The target is D,D-heptose 1,7-bisphosphate phosphatase from Halobacillus.

Target sequence: MRAVFIDRDGTLGGSDQIEYPGEFTLYKGVEEHIRKLKDSGFLLFSFTNQPGISEGRCSKEQFRKELLGFGMDDVYLCPHKPSDQCECRKPATGMIEEACYDYHLKLNECIVIGDRLKDMEAGKRAGCKRILVRTGGGEEALRELERNQEVVFIHYVAIDINDAIQWLLRSL

The starting design is a 78-residue minibinder: QESPARREVRELVKELVRRQLKLSDDSLIPLKITYENEDEPSLDNVVGITAQVGVPEPGKRGIEFDERRIDVAALLAQ

The predicted pose of the binder on its target:
Amino acid sequence: MRAVFIDRDGTLGGSDQIEYPGEFTLYKGVEEHIRKLKDSGFLLFSFTNQPGISEGRCSKEQFRKELLGFGMDDVYLCPHKPSDQCECRKPATGMIEEACYDYHLKLNECIVIGDRLKDMEAGKRAGCKRILVRTGGGEEALRELERNQEVVFIHYVAIDINDAIQWLLRSL
Amino acid sequence: QESPARREVRELVKELVRRQLKLSDDSLIPLKITYENEDEPSLDNVVGITAQVGVPEPGKRGIEFDERRIDVAALLAQ
């Protein structure tokens, strides 16, 4: 089986403010593009670092309900702070590996979509294809890639998640 | 974080790669450069170059990248 791992903040939506479930707004056209991608035979998984959970600011269930409501097939969350040294917080691969176990994925046929280099690094370590979106932190991620000699290979740089999905659909 | 010496080498190699591959000025060319002695980065010490090449195309919104290993000896001989 094959899947697309999609980051939440700065990739599916958001603003320049802290946005938890109830305040988070999808970018225009995302719901339609998610439906098209699912109809093409991909499983869609959220994989998001949400340290606000361990800080008591929101629950796993609230994030899960929101993301399933956007059309994700399943939701993977890391609730940990960076200082917790867990195995799931990106750029670690624990969320991707859990999904791989749960769904019997062929990781070399899976895709990561995110707006930060830690998303790309998690994808690289797990053996997924990698798409960087320029929304959210993506422009800064691209500038950092050009400054840094430790370059993670990125297969496609999309202007937004809808462009990323269109590119995937064309590459079938 | 990148030293001035490493930046100077990276910019020189980028220009050489752009010329060798006949790439446009707006092409993106992230580089990974390996040195024989990482403490003394210089053009003479380069032993490995991998380039990611992203060429913007008219009418396309995103940029597809292709990874290429660069022949260091051939590059420096031009």

The site centres on a target strand, Tyr156 to Ala158, with the loop before it and the neighbouring helices. The binder lays its loop from Arg61 to Phe65 along that strand, while its own strands face target Leu142, Leu145, Val151 and Phe153. All structures and binding outcomes here are computed, and none is measured. Each variant is compared with the parent sequence, the best design so far, and every swap is in the binder.

## Variant 1: position 1

Valine goes in place of Gln1, which has no steady target contact. The variant is predicted to keep its affinity. Valine finds no partner either, so this terminus probably contributes little. The swap is not kept.

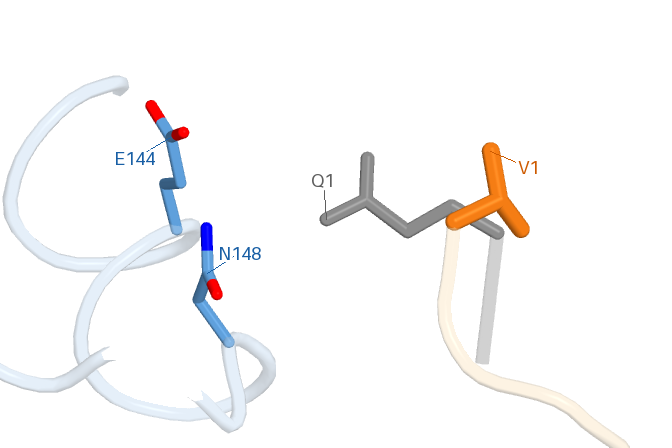
Valine in place of Gln1, with the old side chain gray, the new one orange, and target Glu144 and Asn148 blue. Throughout, dashed lines are the polar contacts of just the one model drawn; the discussion ignores those that don't recur across predictions.

## Variant 2: positions 33 and 62

Histidine goes in place of Ile33, a strand residue grazing target Gln149, and asparagine in place of Gly62, whose backbone hydrogen-bonds to target Tyr156. With both swaps, the binder is expected to bind far worse. No reliable pose emerges, and neither swap can be singled out.

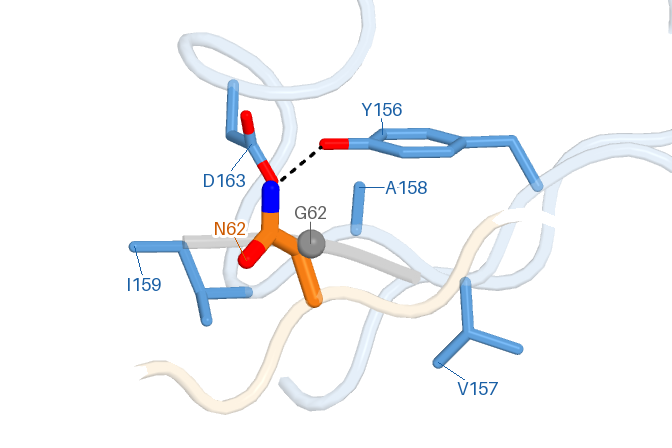
Asparagine in place of Gly62, beside target Tyr156, Val157 and Ile159.

## Variant 3: positions 61 and 64

Alanine goes in place of Arg61, which rests on target Ile159 and forms a salt bridge with target Asp160. Tyrosine goes in place of Glu64, which lies against target Trp167. Predicted affinity falls sharply. Two charged loop residues go together, but the complex is too uncertain to show which matters.

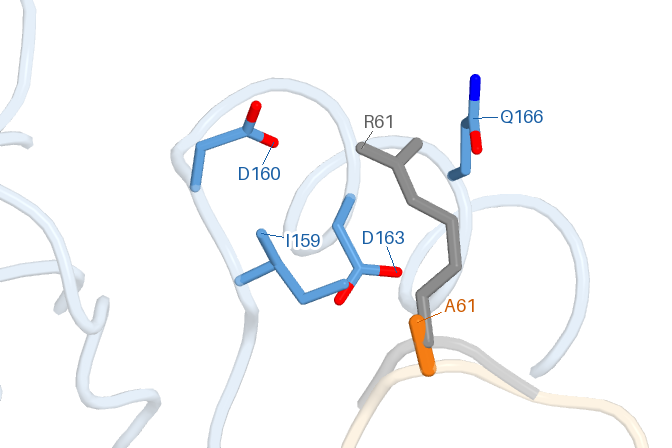
Alanine in place of Arg61, near target Ile159 and Asp160.

## Variant 4: positions 28 and 30

On the binder's first strand, histidine goes in place of Leu28, which touches target Leu142, and alanine in place of Pro30, which touches target Leu145 and Val151. The variant shows far better predicted binding and becomes the parent sequence.

His28 keeps the Leu142 contact and adds packing and a hydrogen bond with target Glu146. Ala30 retains only Leu145. Histidine offers a polar group that leucine lacks, and removing proline may relax the strand, though the two contributions cannot be separated.

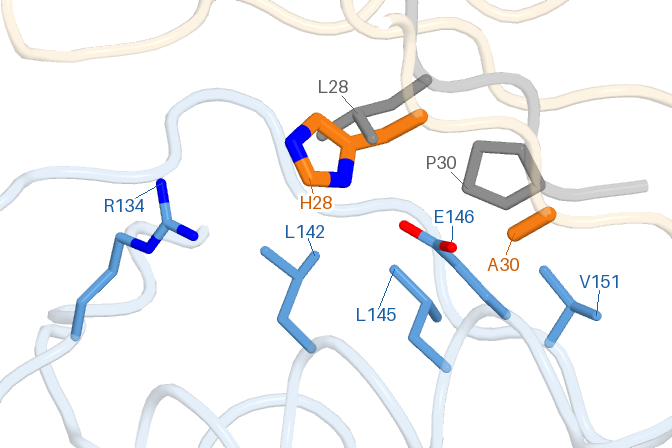
Histidine in place of Leu28 and alanine in place of Pro30, with target Leu142, Leu145, Glu146 and Val151.

## Variant 5: position 64

Histidine goes in place of Glu64, which now lies against target Tyr156 and Trp167 and hydrogen-bonds to the latter. The variant loses much of its predicted affinity. His64 retains only the packing against Trp167. A carboxylate is a good acceptor for the indole NH, and histidine apparently cannot stand in here.

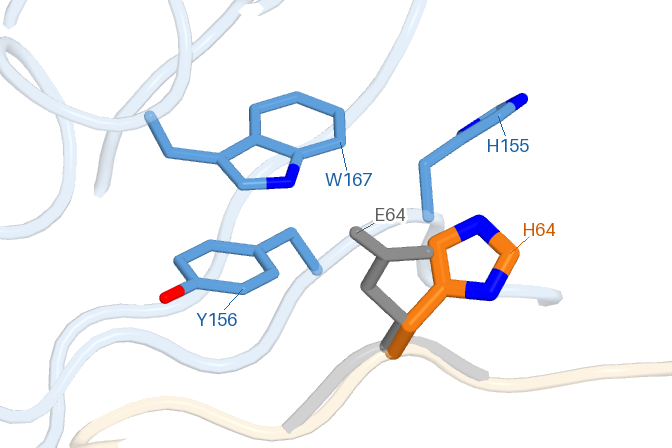
Histidine in place of Glu64, beside target Tyr156 and Trp167.

## Variant 6: positions 63 and 64

Lysine goes in place of Ile63, which pairs backbone to backbone with target Val157, and arginine in place of Glu64, the partner of target Trp167. If both swaps are made, the binder is predicted to bind far worse. It has no dependable placement. Losing the glutamate is a plausible cause, but lysine may also contribute.

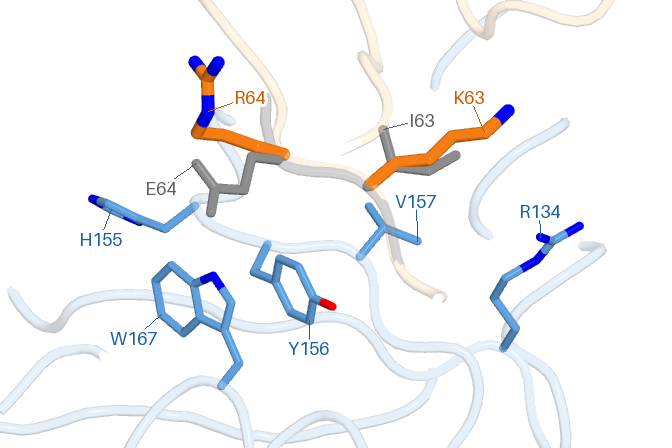
Lysine in place of Ile63 and arginine in place of Glu64, with target Arg134, Val157 and Trp167.

## Variant 7: positions 31 and 63

Histidine goes in place of Leu31, a strand residue brushing target Asn148, Gln149 and Val151, and alanine in place of Ile63, opposite target Val157. Computed affinity drops steeply.

His31 grazes only Val151, while Ala63 keeps the backbone bond. Binder His28 stops packing against target Glu146, and binder Lys60 approaches target Arg170. These shifts suggest altered seating with some charge repulsion, which either swap could cause.

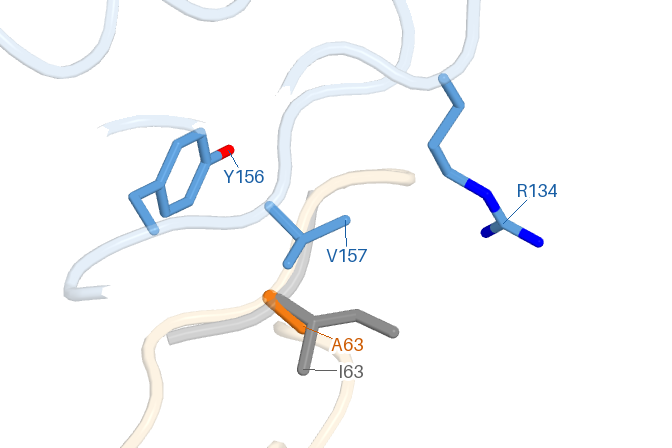
Alanine in place of Ile63, near target Arg134, Tyr156 and Val157.

## Variant 8: positions 64 and 65

Tryptophan goes in place of Glu64, beside target Tyr156 and Trp167. Tyrosine goes in place of Phe65, which touches target Phe153 and Val157 and shares a backbone hydrogen bond with target His155. The variant shows much poorer predicted binding. Without a trustworthy pose, added bulk and the missing carboxylate remain only possible explanations.

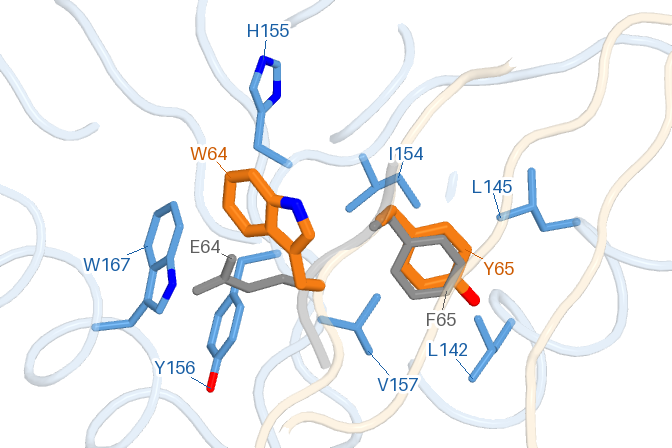
Tryptophan in place of Glu64 and tyrosine in place of Phe65, with target His155, Val157 and Trp167.

## Variant 9: positions 32 and 52

Glutamate goes in place of Lys32, which skims target Gln149. Serine goes in place of Gln52, a second-strand residue that touches target Val151 and Phe153 and hydrogen-bonds to the target backbone at Val152 and Ile154. The variant loses predicted affinity.

Ser52 keeps only the Phe153 contact, probably being too short for the hydrogen bonds, and binder His28 loses its packing against target Glu146. New contacts from binder Glu32, Glu2 and Thr50 to target Val151, Gln149 and Phe153, respectively, apparently do not compensate.

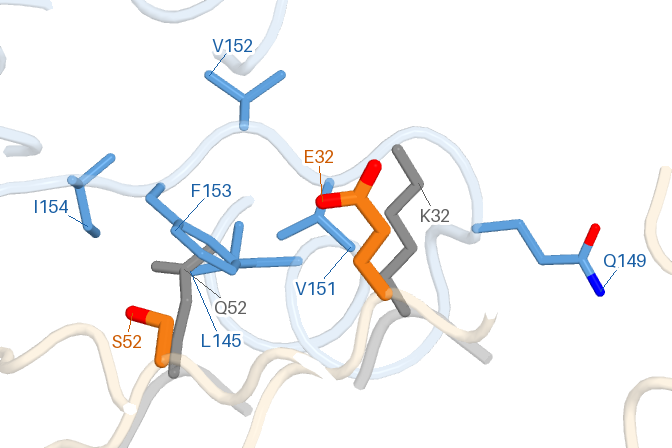
Glutamate in place of Lys32 and serine in place of Gln52, with target Gln149 and Val151 to Ile154.

## Variant 10: positions 31 and 65

Lysine goes in place of Leu31, lightly touching the target loop, and tyrosine in place of Phe65, against target Phe153 and Val157. With these swaps, the binder is expected to bind far worse. Lys31 makes only glancing contacts. Tyr65 keeps its backbone bond and Val157 but loses Phe153. Its hydroxyl may suit this nonpolar patch poorly, though the lysine could share responsibility.

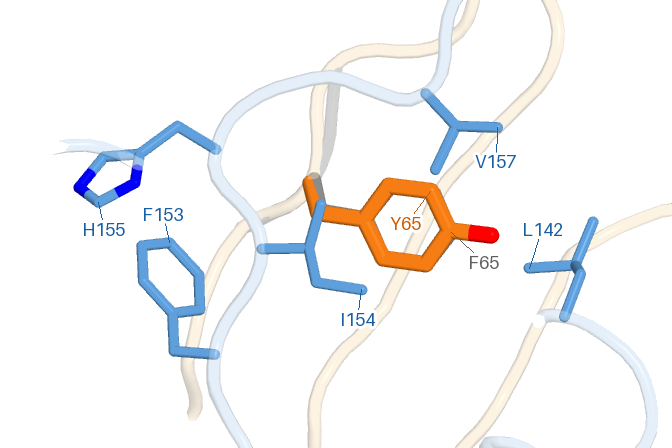
Tyrosine in place of Phe65, beside target Phe153, His155 and Val157.

## Variant 11: position 65

Methionine goes in place of Phe65, on the patch formed by target Phe153 and Val157. Predicted affinity rises, and this becomes the parent sequence. Met65 preserves both contacts and the backbone bond to target His155, and also reaches target Ile154. A flexible nonpolar chain probably follows this surface better than a rigid ring.

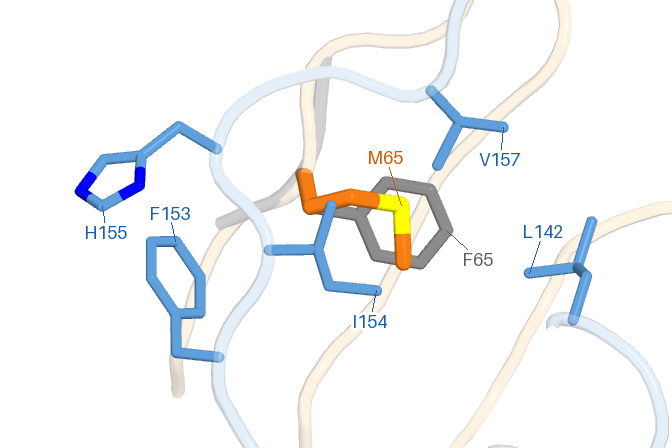
Methionine in place of Phe65, with target Phe153, Ile154 and Val157.

## Variant 12: position 64

Alanine goes in place of Glu64, which contacts target Tyr156 and hydrogen-bonds to target Trp167. The variant shows far poorer computed binding. Ala64 only skims these residues and target His155. Together with the histidine result, this suggests the position needs both reach and a well-placed acceptor.

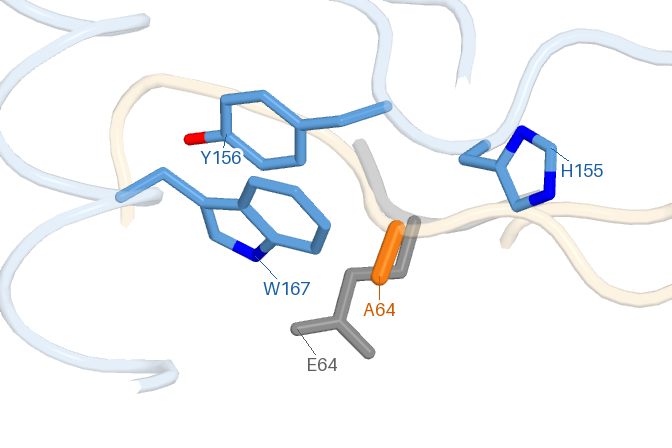
Alanine in place of Glu64, near target His155, Tyr156 and Trp167.

## Variant 13: position 62

Alanine goes in place of Gly62, whose backbone bonds to target Tyr156. The variant is predicted to lose a great deal of affinity. Ala62 presses against target Tyr156 and Ile159, but the hydrogen bond disappears. Binder Arg61 leaves Ile159 for target Arg134, gaining packing and a backbone hydrogen bond beside a like charge. Even a methyl group seems enough to displace the loop.

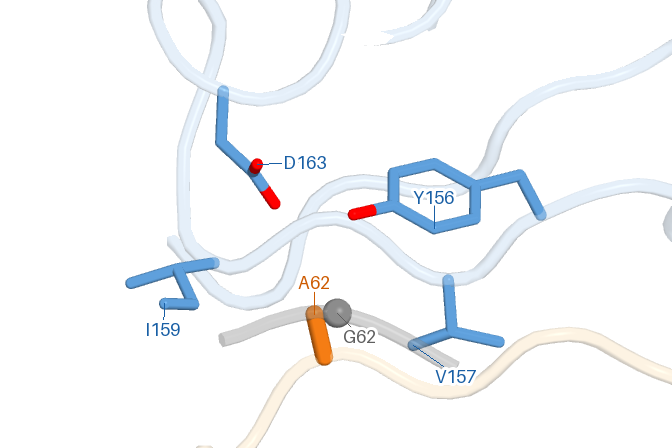
Alanine in place of Gly62, beside target Tyr156 and Ile159.

## Variant 14: position 62

Valine goes in place of Gly62, the backbone partner of target Tyr156. If this swap is made, the binder is expected to bind far worse. No convincing complex forms in the model. As with alanine, the loop may need glycine's small size or backbone freedom.

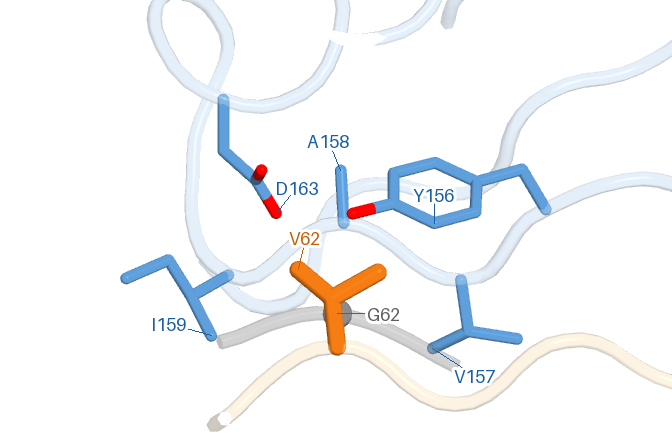
Valine in place of Gly62, laid onto the parent's pose, with target Tyr156, Ile159 and Asp163.

## Variant 15: position 63

Alanine goes in place of Ile63, the backbone partner of target Val157, this time alone. Modelled affinity falls. The backbone bond survives, but packing is lost between binder His28 and target Glu146 and between binder Arg61 and target Ile159. Arg61 also nears the like-charged target Arg170. Isoleucine may therefore help indirectly, by holding the loop in position.

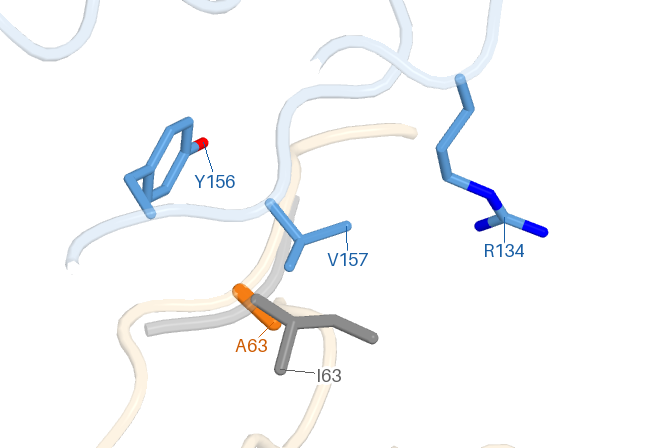
Alanine in place of Ile63, with target Arg134, Tyr156 and Val157.

## Variant 16: position 52

Aspartate goes in place of Gln52, which touches target Phe153 and bonds to the target backbone at Val152 and Ile154. The variant shows much poorer predicted binding. Asp52 keeps Phe153 and Ile154 but loses Val152. Binder His28, Glu64 and Met65 also lose packing against target Glu146, Trp167 and Phe153, respectively. Like serine, aspartate probably lacks the length to bridge both backbone sites, and it has no amide donor.

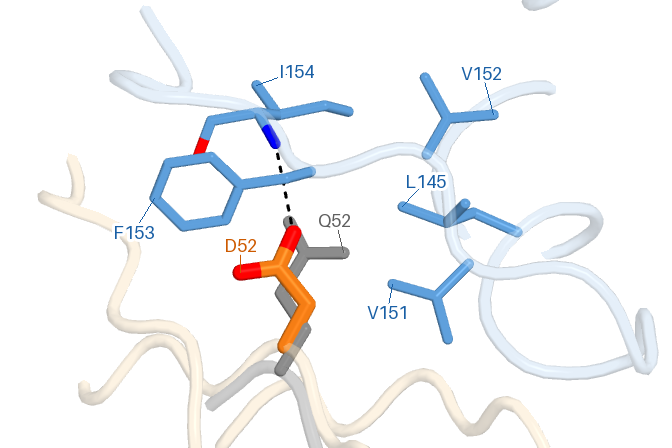
Aspartate in place of Gln52, beside target Val152, Phe153 and Ile154.

## Variant 17: position 61

Lysine goes in place of Arg61, which rests on target Ile159 and pairs with target Asp160. The variant gains predicted affinity and becomes the parent sequence. Lys61 keeps the Ile159 contact without the salt bridge, while binder Arg10 gains a hydrogen bond to the backbone of target Asn148. The salt bridge appears dispensable, though the local contacts do not explain the gain.

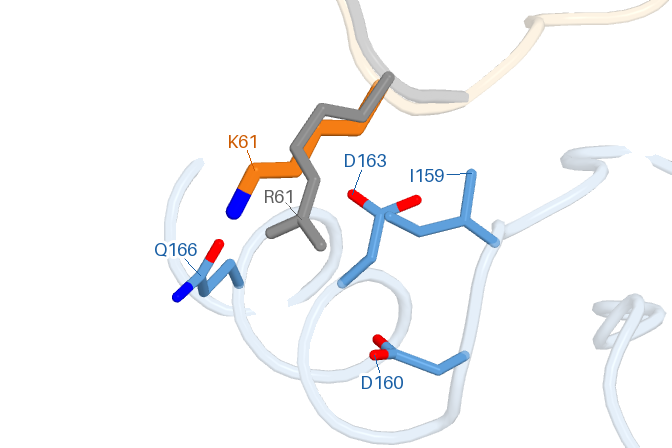
Lysine in place of Arg61, near target Ile159 and Asp160.

## The resulting design

Variant 17 is the best overall, with far better predicted binding than the start. It carries His28, Ala30, Lys61 and Met65.

Final sequence: QESPARREVRELVKELVRRQLKLSDDSHIALKITYENEDEPSLDNVVGITAQVGVPEPGKKGIEMDERRIDVAALLAQ

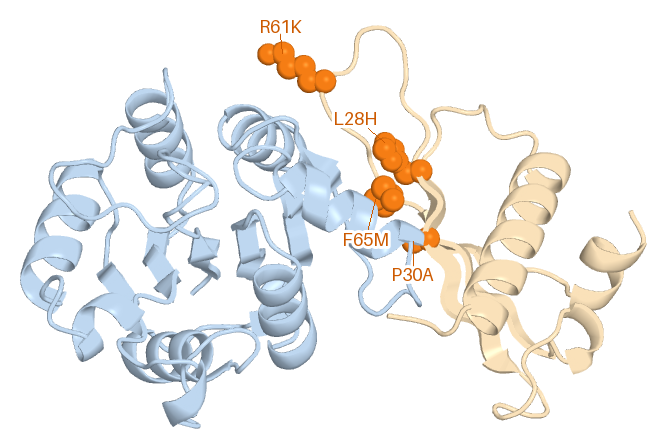
The final complex, with the target pale blue, the binder pale orange and the side chains that differ from the start as orange spheres.

The predictions favor a binder loop that hydrogen-bonds through its backbone along target His155 to Val157. Within that loop they favor lysine at 61 against target Ile159, glycine at 62, isoleucine over alanine at 63, glutamate at 64 to bond with target Trp167, and flexible, nonpolar methionine at 65 across target Phe153, Ile154 and Val157.

On the binder's strands, they favor glutamine at 52 to bridge the target backbone, and histidine at 28 with alanine at 30, tested only together, against the target helix bearing Leu142, Leu145 and Glu146. They argue against adding a side chain at 62, replacing the glutamate at 64, or shortening 52 or 63. Tyrosine at 65 also looks unfavorable, although it appears only alongside other swaps.